# Editing a nanobody against a pteridine diphosphokinase

The target is 2-amino-4-hydroxy-6-hydroxymethyldihydropteridine diphosphokinase from *Candidatus* Aerophobetes: MKDQSILRIFFLKMIDVYIALGTNRGSRLDNIRLALERLRKTVVVEKISSLYLTQPVDIKGGWFINCVIKARTDKDPLQLLNCLMQIEKRMGRIRGEREKRTIDLDLLFYGEKIIKKKTLTIPHPRLHQRRFVLVPLAEINSQLKHPVFEKTIADLLRELQDFHEVEKIEQPISN

The binder starts as this 113-residue nanobody: DVQLQASGGGSVQAGGSLRLSCVASQNIRSMEMMGWYRQVPGSQRERVALILGFRNIYAGSVEGRFTISRDNAKNSIYLQMNNLKPEDSAVYYCRAFYRDLYWGQGTQVTVSS

Predicted structure:
Amino acid sequence: MKDQSILRIFFLKMIDVYIALGTNRGSRLDNIRLALERLRKTVVVEKISSLYLTQPVDIKGGWFINCVIKARTDKDPLQLLNCLMQIEKRMGRIRGEREKRTIDLDLLFYGEKIIKKKTLTIPHPRLHQRRFVLVPLAEINSQLKHPVFEKTIADLLRELQDFHEVEKIEQPISN
Amino acid sequence: DVQLQASGGGSVQAGGSLRLSCVASQNIRSMEMMGWYRQVPGSQRERVALILGFRNIYAGSVEGRFTISRDNAKNSIYLQMNNLKPEDSAVYYCRAFYRDLYWGQGTQVTVSS
């Protein structure tokens, strides 16, 4: 028992993660600011992309404000996912099938790990198909390699067939 | 769906002012994001001003000179343009970000030296 605890302490390392933030309801800028405030209590935020005005994939949905962050964490993937889900719940609830969350937090990458489970897929299974993810992600690390496709974010963005509008609007809200 | 009609363009000498209006066919309270864009021939439309909830965002080239506002009772947004420059000459469009993309017809602004 003591030896296992000591080993975990001695080999604990911060892992680089990428998280997408999105909101299409209410005061969108304030939603991003509050989400970042809560994320800073859970992860070490290293880089924040600009904010982007993005066309919804669902034509009946509202337009989004999106950004991506690079952060570091000592949590394992499931612990981190649970923290993100808790932030989403505290900021607003899904009200029936037509209601959207106040904030969407998506785990894009967890180091170089590949996880393929129904409860957690890392890298995020659709990030390479989404302009509203790849554009802000390329802003903060265009040379990041996708561990499954073995391509950089820049390469994935160049190959992308998603033509939904993504328009940079301002630098991220920070300290 | 949503119909947008921009008006108030015209010709003015440099240093002058114009006020553009955009009237929506539906209640703009539900349209929390609306904006003004402009386009010169051969160029892409560029965003000039954006209402984003309770905040207004401006292109750097117009900040301090242009003011976007809304009047929910009249289903309208406005662009007050002061200290106009020849570089501000363009066709101006209003836009609503509500479920789908909605553009109004443009209104021409011409600023002479």
């Amino acid at each position: 028992m003591k030896d296992q605890s000591i080993l975990r302490i001695f080999f604990l390392k911060m892992i680089d993660v990428y998280i997408a933030l999105g909101t299409n309801r209410g005061s969108r800028l304030d939603n991003i600011r509050l989400a970042l405030e809560r994320l800073r209590k859970t992860v070490v935020v290293e880089k924040i992309s600009s904010l982007y005005l993005t066309q919804p994939v669902d034509i009946k949905g509202g337009w989004f404000i999106n950004c991506v962050i690079k952060a570091r964490t000592d949590k394992d993937p499931l612990q981190l996912l649970n923290c993100l889900m808790q932030i989403e719940k505290r900021m607003g609830r899904i009200r029936g099938e037509r209601e959207k969350r106040t904030i969407d937090l998506d785990l894009l990458f967890y180091g170089e790990k590949i996880i393929k489970k129904k409860t957690l897929t890392i890298p995020h299974p659709r990030l390479h198909q989404r302009r509203f993810v790849l554009v802000p992600l390329a802003e903060i690390n265009s040379q990041l390699k996708h561990p499954v496709f073995e391509k950089t974010i820049a390469d994935l963005l160049r190959e992308l067939q998603d033509f939904h509008e993504v328009e940079k609007i301002e630098q991220p809200i920070s300290n | 769906d949503v119909q947008l009609q921009a008006s108030g363009g015209g010709s003015v000498q440099a240093g002058g002012s114009l006020r553009l209006s955009c009237v929506a066919s539906q209640n703009i309270r539900s349209m929390e994001m609306m904006g003004w864009y402009r386009q010169v021939p051969g160029s892409q439309r560029e965003r000039v001003a954006l209402i984003l909830g309770f905040r207004n965002i401006y292109a750097g080239s117009v900040e301090g000179r242009f003011t976007i506002s809304r009047d929910n009772a009249k289903n309208s947004i406005y662009l007050q343009m002061n200290n106009l420059k020849p570089e501000d000459s363009a066709v101006y469009y209003c836009r609503a970000f509500y479920r789908d993309l909605y553009w109004g017809q443009g209104t021409q602004v011409t600023v002479s030296s």

Numbering runs sequentially along each chain and follows no antibody scheme. All structures and binding effects here are computed, not measured.

## The site

The target offers R28 and L29 on a helix, W63 on a loop, and L53 and I65 on strands. Another stretch combines acidic E165, E167 and E170 with hydrophobic I169.

Initially, the binder's CDR1 meets target R28, L53 and W63, CDR2 covers L29 and I65, and CDR3 gathers around W63. Framework residues Y37 and R47 hold target E167. Each design below modifies the incumbent, the best design so far.

## Design 1: M to F at position 33, Y to A at 98, L to S at 101

These edits are predicted to be helpful and are kept. Binder F33 touches target R28, L53 and W63 as methionine did, but with a rigid aromatic face. Binder Y98 only grazed W63, whereas A98 forms a backbone hydrogen bond to it. Binder S101 retains leucine's contact with W63 and adds a hydrogen bond to target E165, while binder D100 gains one to target Q55. No single edit can take the credit.

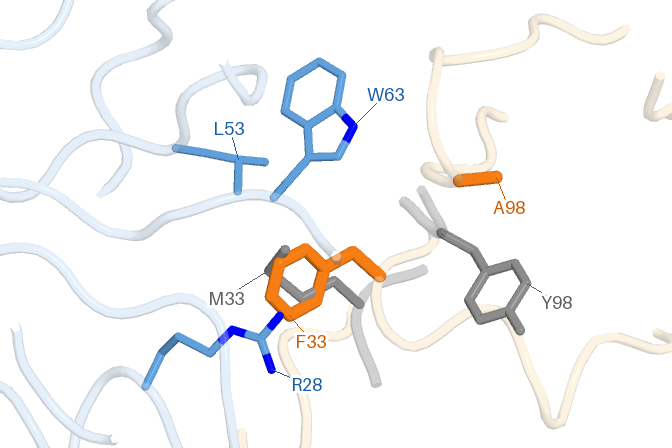
M to F at position 33 and Y to A at 98, with old side chains gray, new ones orange, and target R28, L53 and W63 blue. In every panel, a dashed line is a polar contact in that particular model; the description keeps to bonds found in a majority of the models.

## Design 2: F to I at position 97

Isoleucine comes out ahead in the prediction and joins the incumbent. It stays against target W63 but gives up phenylalanine's contact with L53, and the hydrogen bonds from binder A98 and D100 disappear. These losses leave the improvement unexplained.

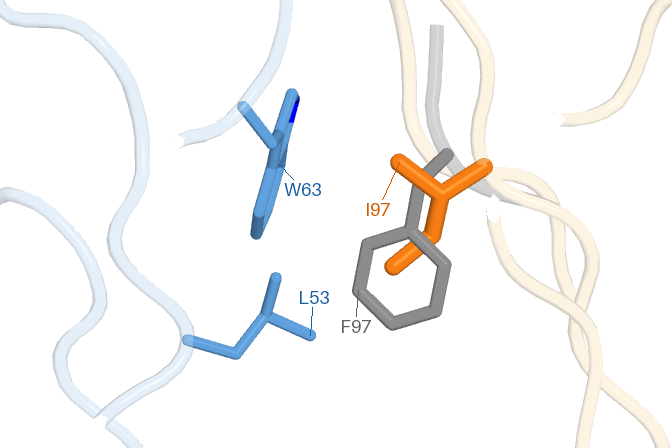
F to I at position 97, beside target L53 and W63.

## Design 3: L to R at position 50, R to N at 55, I to V at 97

This combination is predicted to be very damaging, so the incumbent stands. Previously, binder L50, R55 and I97 rested against target I169, L29 and W63, respectively. The variant cannot be placed reliably. A charge beside hydrophobic I169 could be responsible, as could either shortened side chain.

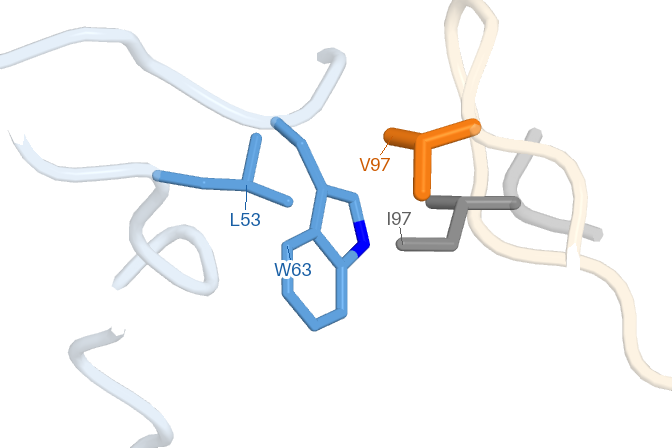
I to V at position 97, beside target L53 and W63.

## Design 4: F to D at position 54

The edit is expected to enhance affinity and is carried forward. Phenylalanine had no stable target contact, and aspartate merely brushes target S27. Replacing an unused hydrophobic ring with a water-friendly group may help, but the contacts offer no clear reason.

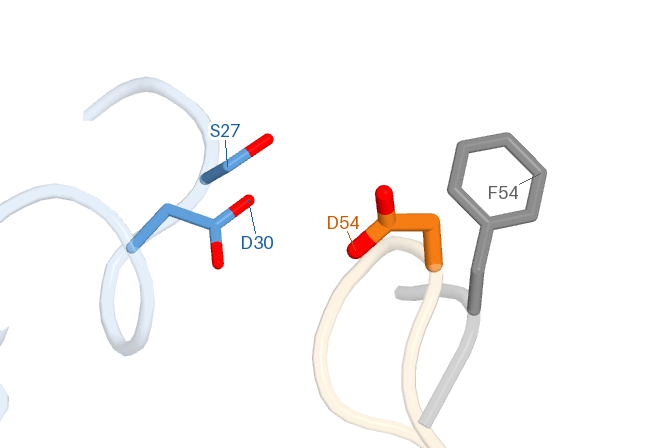
F to D at position 54, with target S27 and D30.

## Design 5: R to I at position 55, I to S at 97

The pair falls far behind in the prediction and is dropped. Binder I55 still touches target L29 but loses arginine's salt bridge to D30. Binder S97 trades packing against target W63 for a hydrogen bond. The nanobody shifts, and its F33 leaves target R28 and L53. Either edit could be responsible.

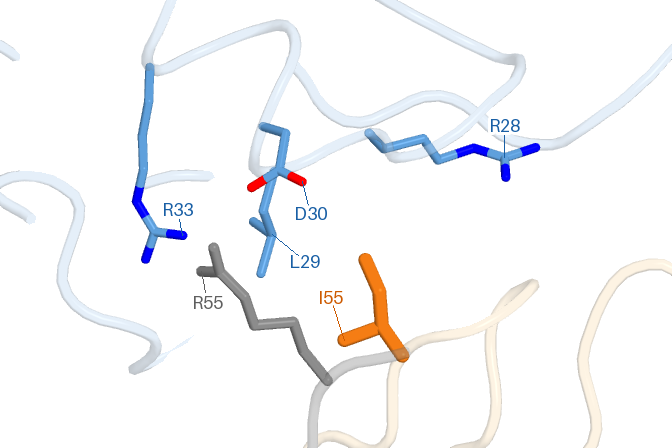
R to I at position 55, with target R28, L29, D30 and R33.

## Design 6: E to S at position 32

Serine is predicted to be harmless but no better, leaving the incumbent unchanged. A salt bridge to target R28 gives way to a glancing contact, while binder F33 and L50 pick up target I65 and I169, respectively. That packing may offset the lost charge pair.

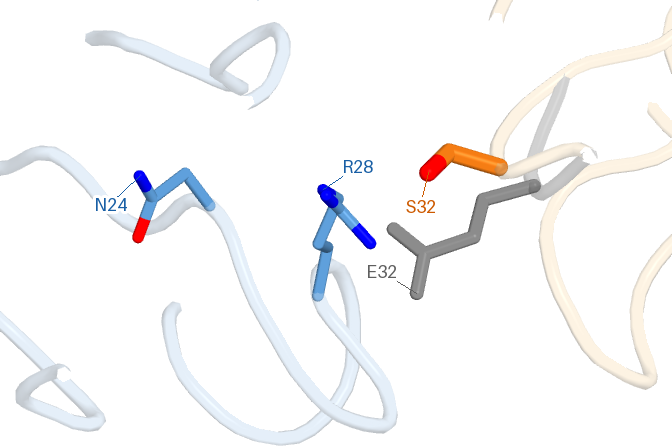
E to S at position 32, with target N24 and R28.

## Design 7: L to Y at position 52, N to I at 56

Together these edits are predicted to be advantageous, and both stay. Binder L52 lay against target L29 and I65. The longer Y52 reaches target I169 and E170 and hydrogen-bonds to the latter, although binder R55 loses its salt bridge to target D30. Position 56 makes no lasting contact before or after, so tyrosine is the likelier contributor, though it is not tested alone.

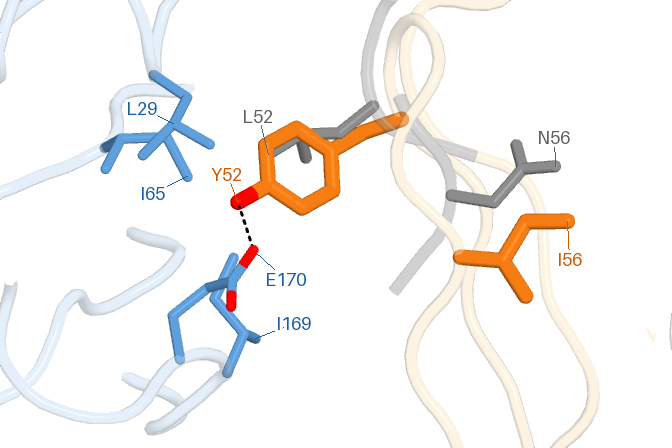
L to Y at position 52 and N to I at 56, with target L29, I65, I169 and E170.

## Design 8: E to S at position 32, I to S at 57

This design comes out ahead in the prediction and becomes the incumbent. Binder position 32 again surrenders its salt bridge to target R28. Where binder I57 touched target I169 and E170, S57 keeps the I169 contact and hydrogen-bonds to that residue's backbone. Since S32 alone was neutral earlier, the gain plausibly comes from a small hydroxyl side chain at 57 meeting the target's main chain.

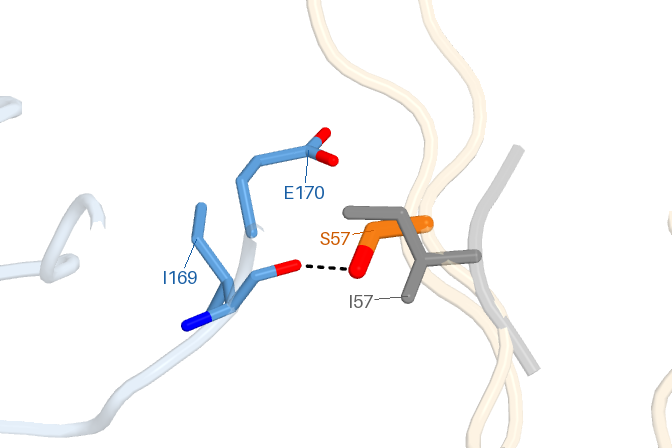
I to S at position 57, beside target I169 and E170.

## Design 9: R to I at position 55, A to F at 98

These edits are expected to reduce affinity sharply and are discarded. Binder R55 by now forms a salt bridge with target E170. Isoleucine touches target L29, I169 and E170 but cannot pair charges. Binder F98, like alanine, only skims target G62 and W63, while F33 loses target R28, W63 and I65. The missing charge, the added bulk or both may be at fault.

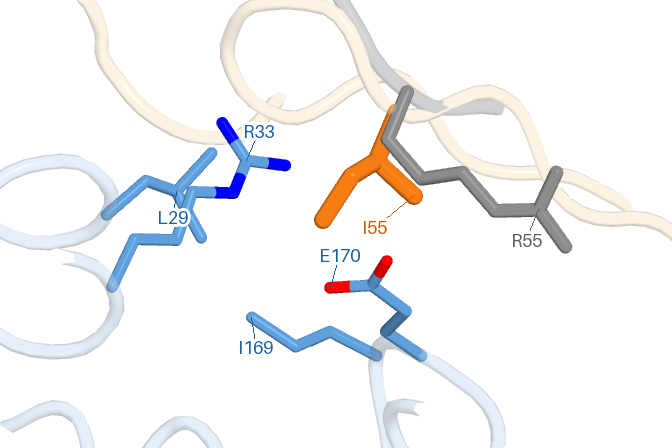
R to I at position 55, with target L29, R33, I169 and E170 and the old binder overlaid on the new pose.

## Design 10: S to L at position 32

Leucine is predicted to be very harmful, so serine stays. Both make only marginal contact with target R28. Binder L50 loses its contact with target I169, but the local contacts do not explain so large an effect.

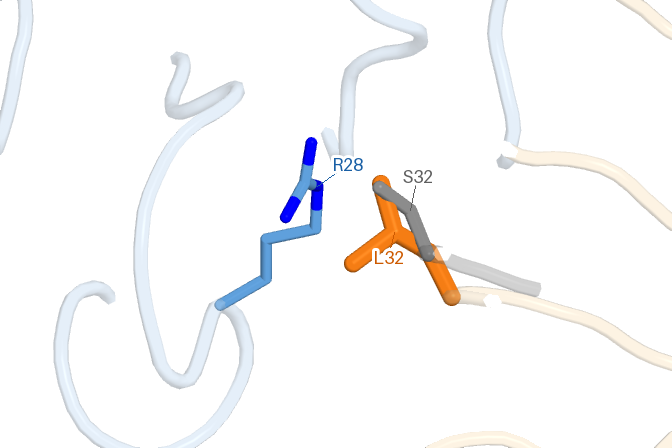
S to L at position 32, near target R28.

## Design 11: Y to R at position 52

Arginine comes out far behind in the prediction and is rejected. Binder Y52 lay against target I65, I169 and E170, hydrogen-bonding to the last, whereas the variant finds no dependable binding arrangement. Despite the acid nearby, a flexible charged chain probably suits the two isoleucines poorly.

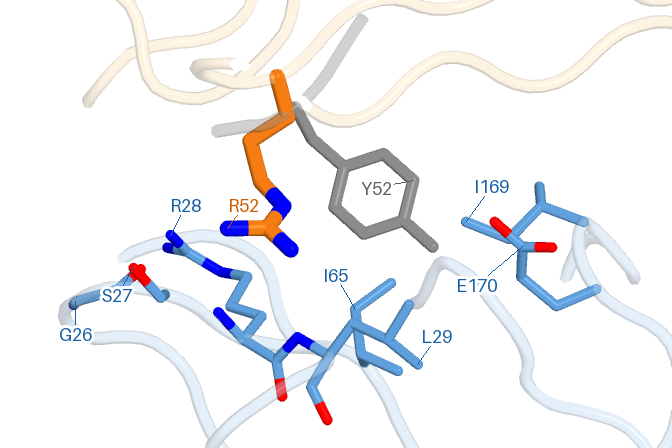
Y to R at position 52, overlaid on the earlier pose, with target residues including L29, I65, I169 and E170.

## Design 12: I to V at position 97, S to D at 101

The pair is predicted to be severely damaging, and the incumbent remains. Both original residues touched target W63, and the variant's placement is uncertain. Valine offers less packing surface, and aspartate may repel target E165, but their effects cannot be separated.

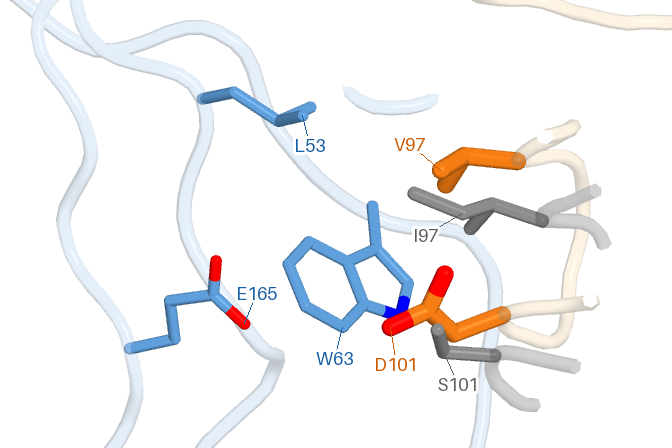
I to V at position 97 and S to D at 101, with target L53, W63 and E165.

## Design 13: I to E at position 97

Glutamate is expected to reduce affinity greatly and is not kept. Isoleucine rested on target W63, and no credible complex emerges after the swap. This single edit suggests that a carboxylate is a poor substitute for hydrocarbon against the indole ring.

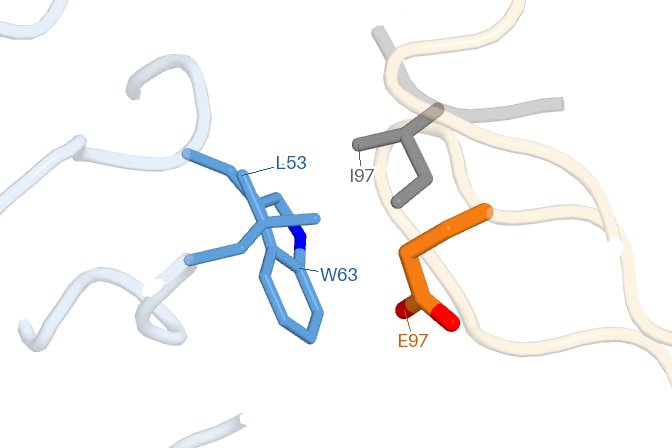
I to E at position 97, beside target L53 and W63.

## Design 14: F to W at position 33, Y to F at 52

These edits are predicted to be strongly harmful, and neither is retained. Binder F33 spanned target R28, L53, W63 and I65, and Y52 hydrogen-bonded to target E170. The variant has no reliable pose. Tryptophan may be too bulky, or the missing tyrosine hydroxyl may matter.

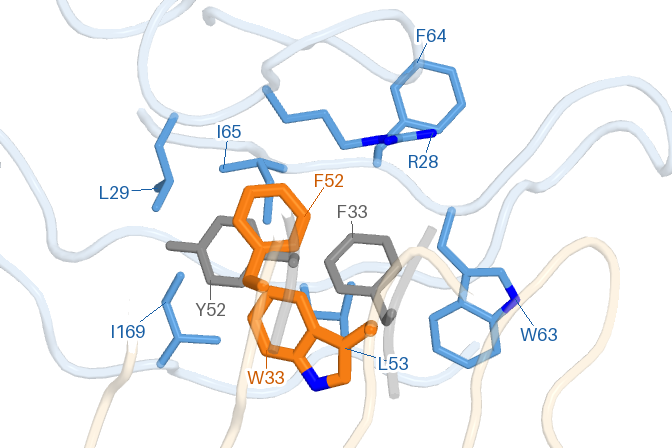
F to W at position 33 and Y to F at 52, with target residues including R28, L53, W63, I65 and I169.

## Design 15: L to T at position 50

Threonine lands far behind in the prediction, so leucine stays. The shorter, more polar side chain loses contact with target I169. The binder shifts, and its F33 leaves target R28, W63 and I65 for I169. Leucine may therefore help set the orientation of the whole interface.

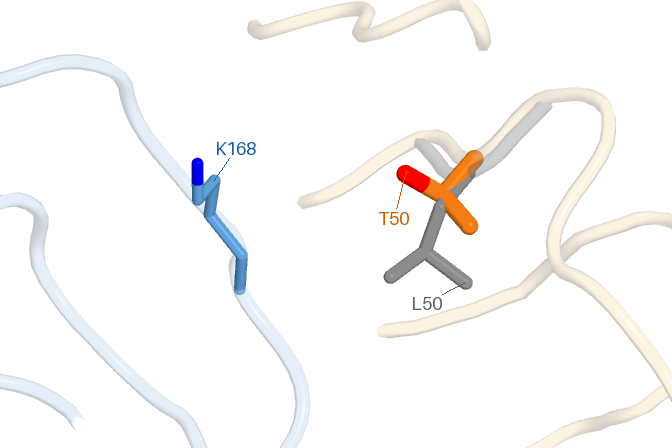
L to T at position 50, with target K168 and the old binder overlaid on the new pose.

## The resulting nanobody

Design 8 is best overall, predicted to be far ahead of the start. It carries the edits of designs 1, 2, 4, 7 and 8.

Its sequence is: DVQLQASGGGSVQAGGSLRLSCVASQNIRSMSFMGWYRQVPGSQRERVALIYGDRISYAGSVEGRFTISRDNAKNSIYLQMNNLKPEDSAVYYCRAIARDSYWGQGTQVTVSS

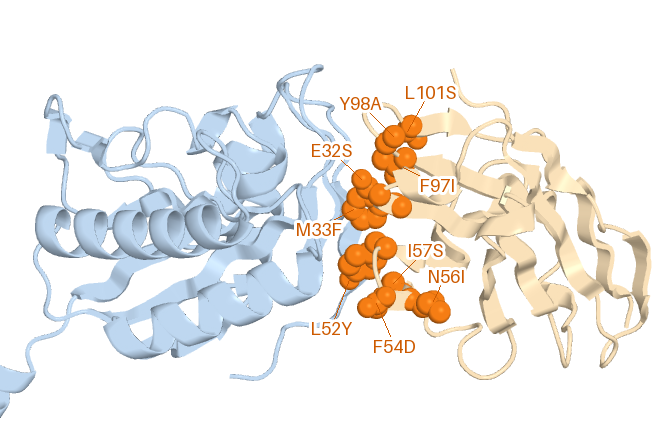
The final complex, with the target pale blue, the binder pale orange, and side chains that differ from the start as orange spheres.

## What this target wants

The predictions favor hydrophobic packing supported by polar contacts. Binder F33 spreads an aromatic ring across target R28, L53, W63 and I65, while aliphatic I97 and L50 cover W63 and I169, respectively. Around target I169 and E170, the favored binder has tyrosine at 52 for packing and hydrogen bonding, arginine at 55 for a salt bridge, and serine at 57 to reach the backbone. Binder Y37, R47 and R95 engage target E167 and E165, though no edit tests them.

The clearest things to avoid are glutamate at 97, arginine at 52, threonine at 50 and leucine at 32, where serine or glutamate is tolerated. Removing binder R55, shrinking I97 and enlarging F33 also look risky, but those predictions rest on combined edits.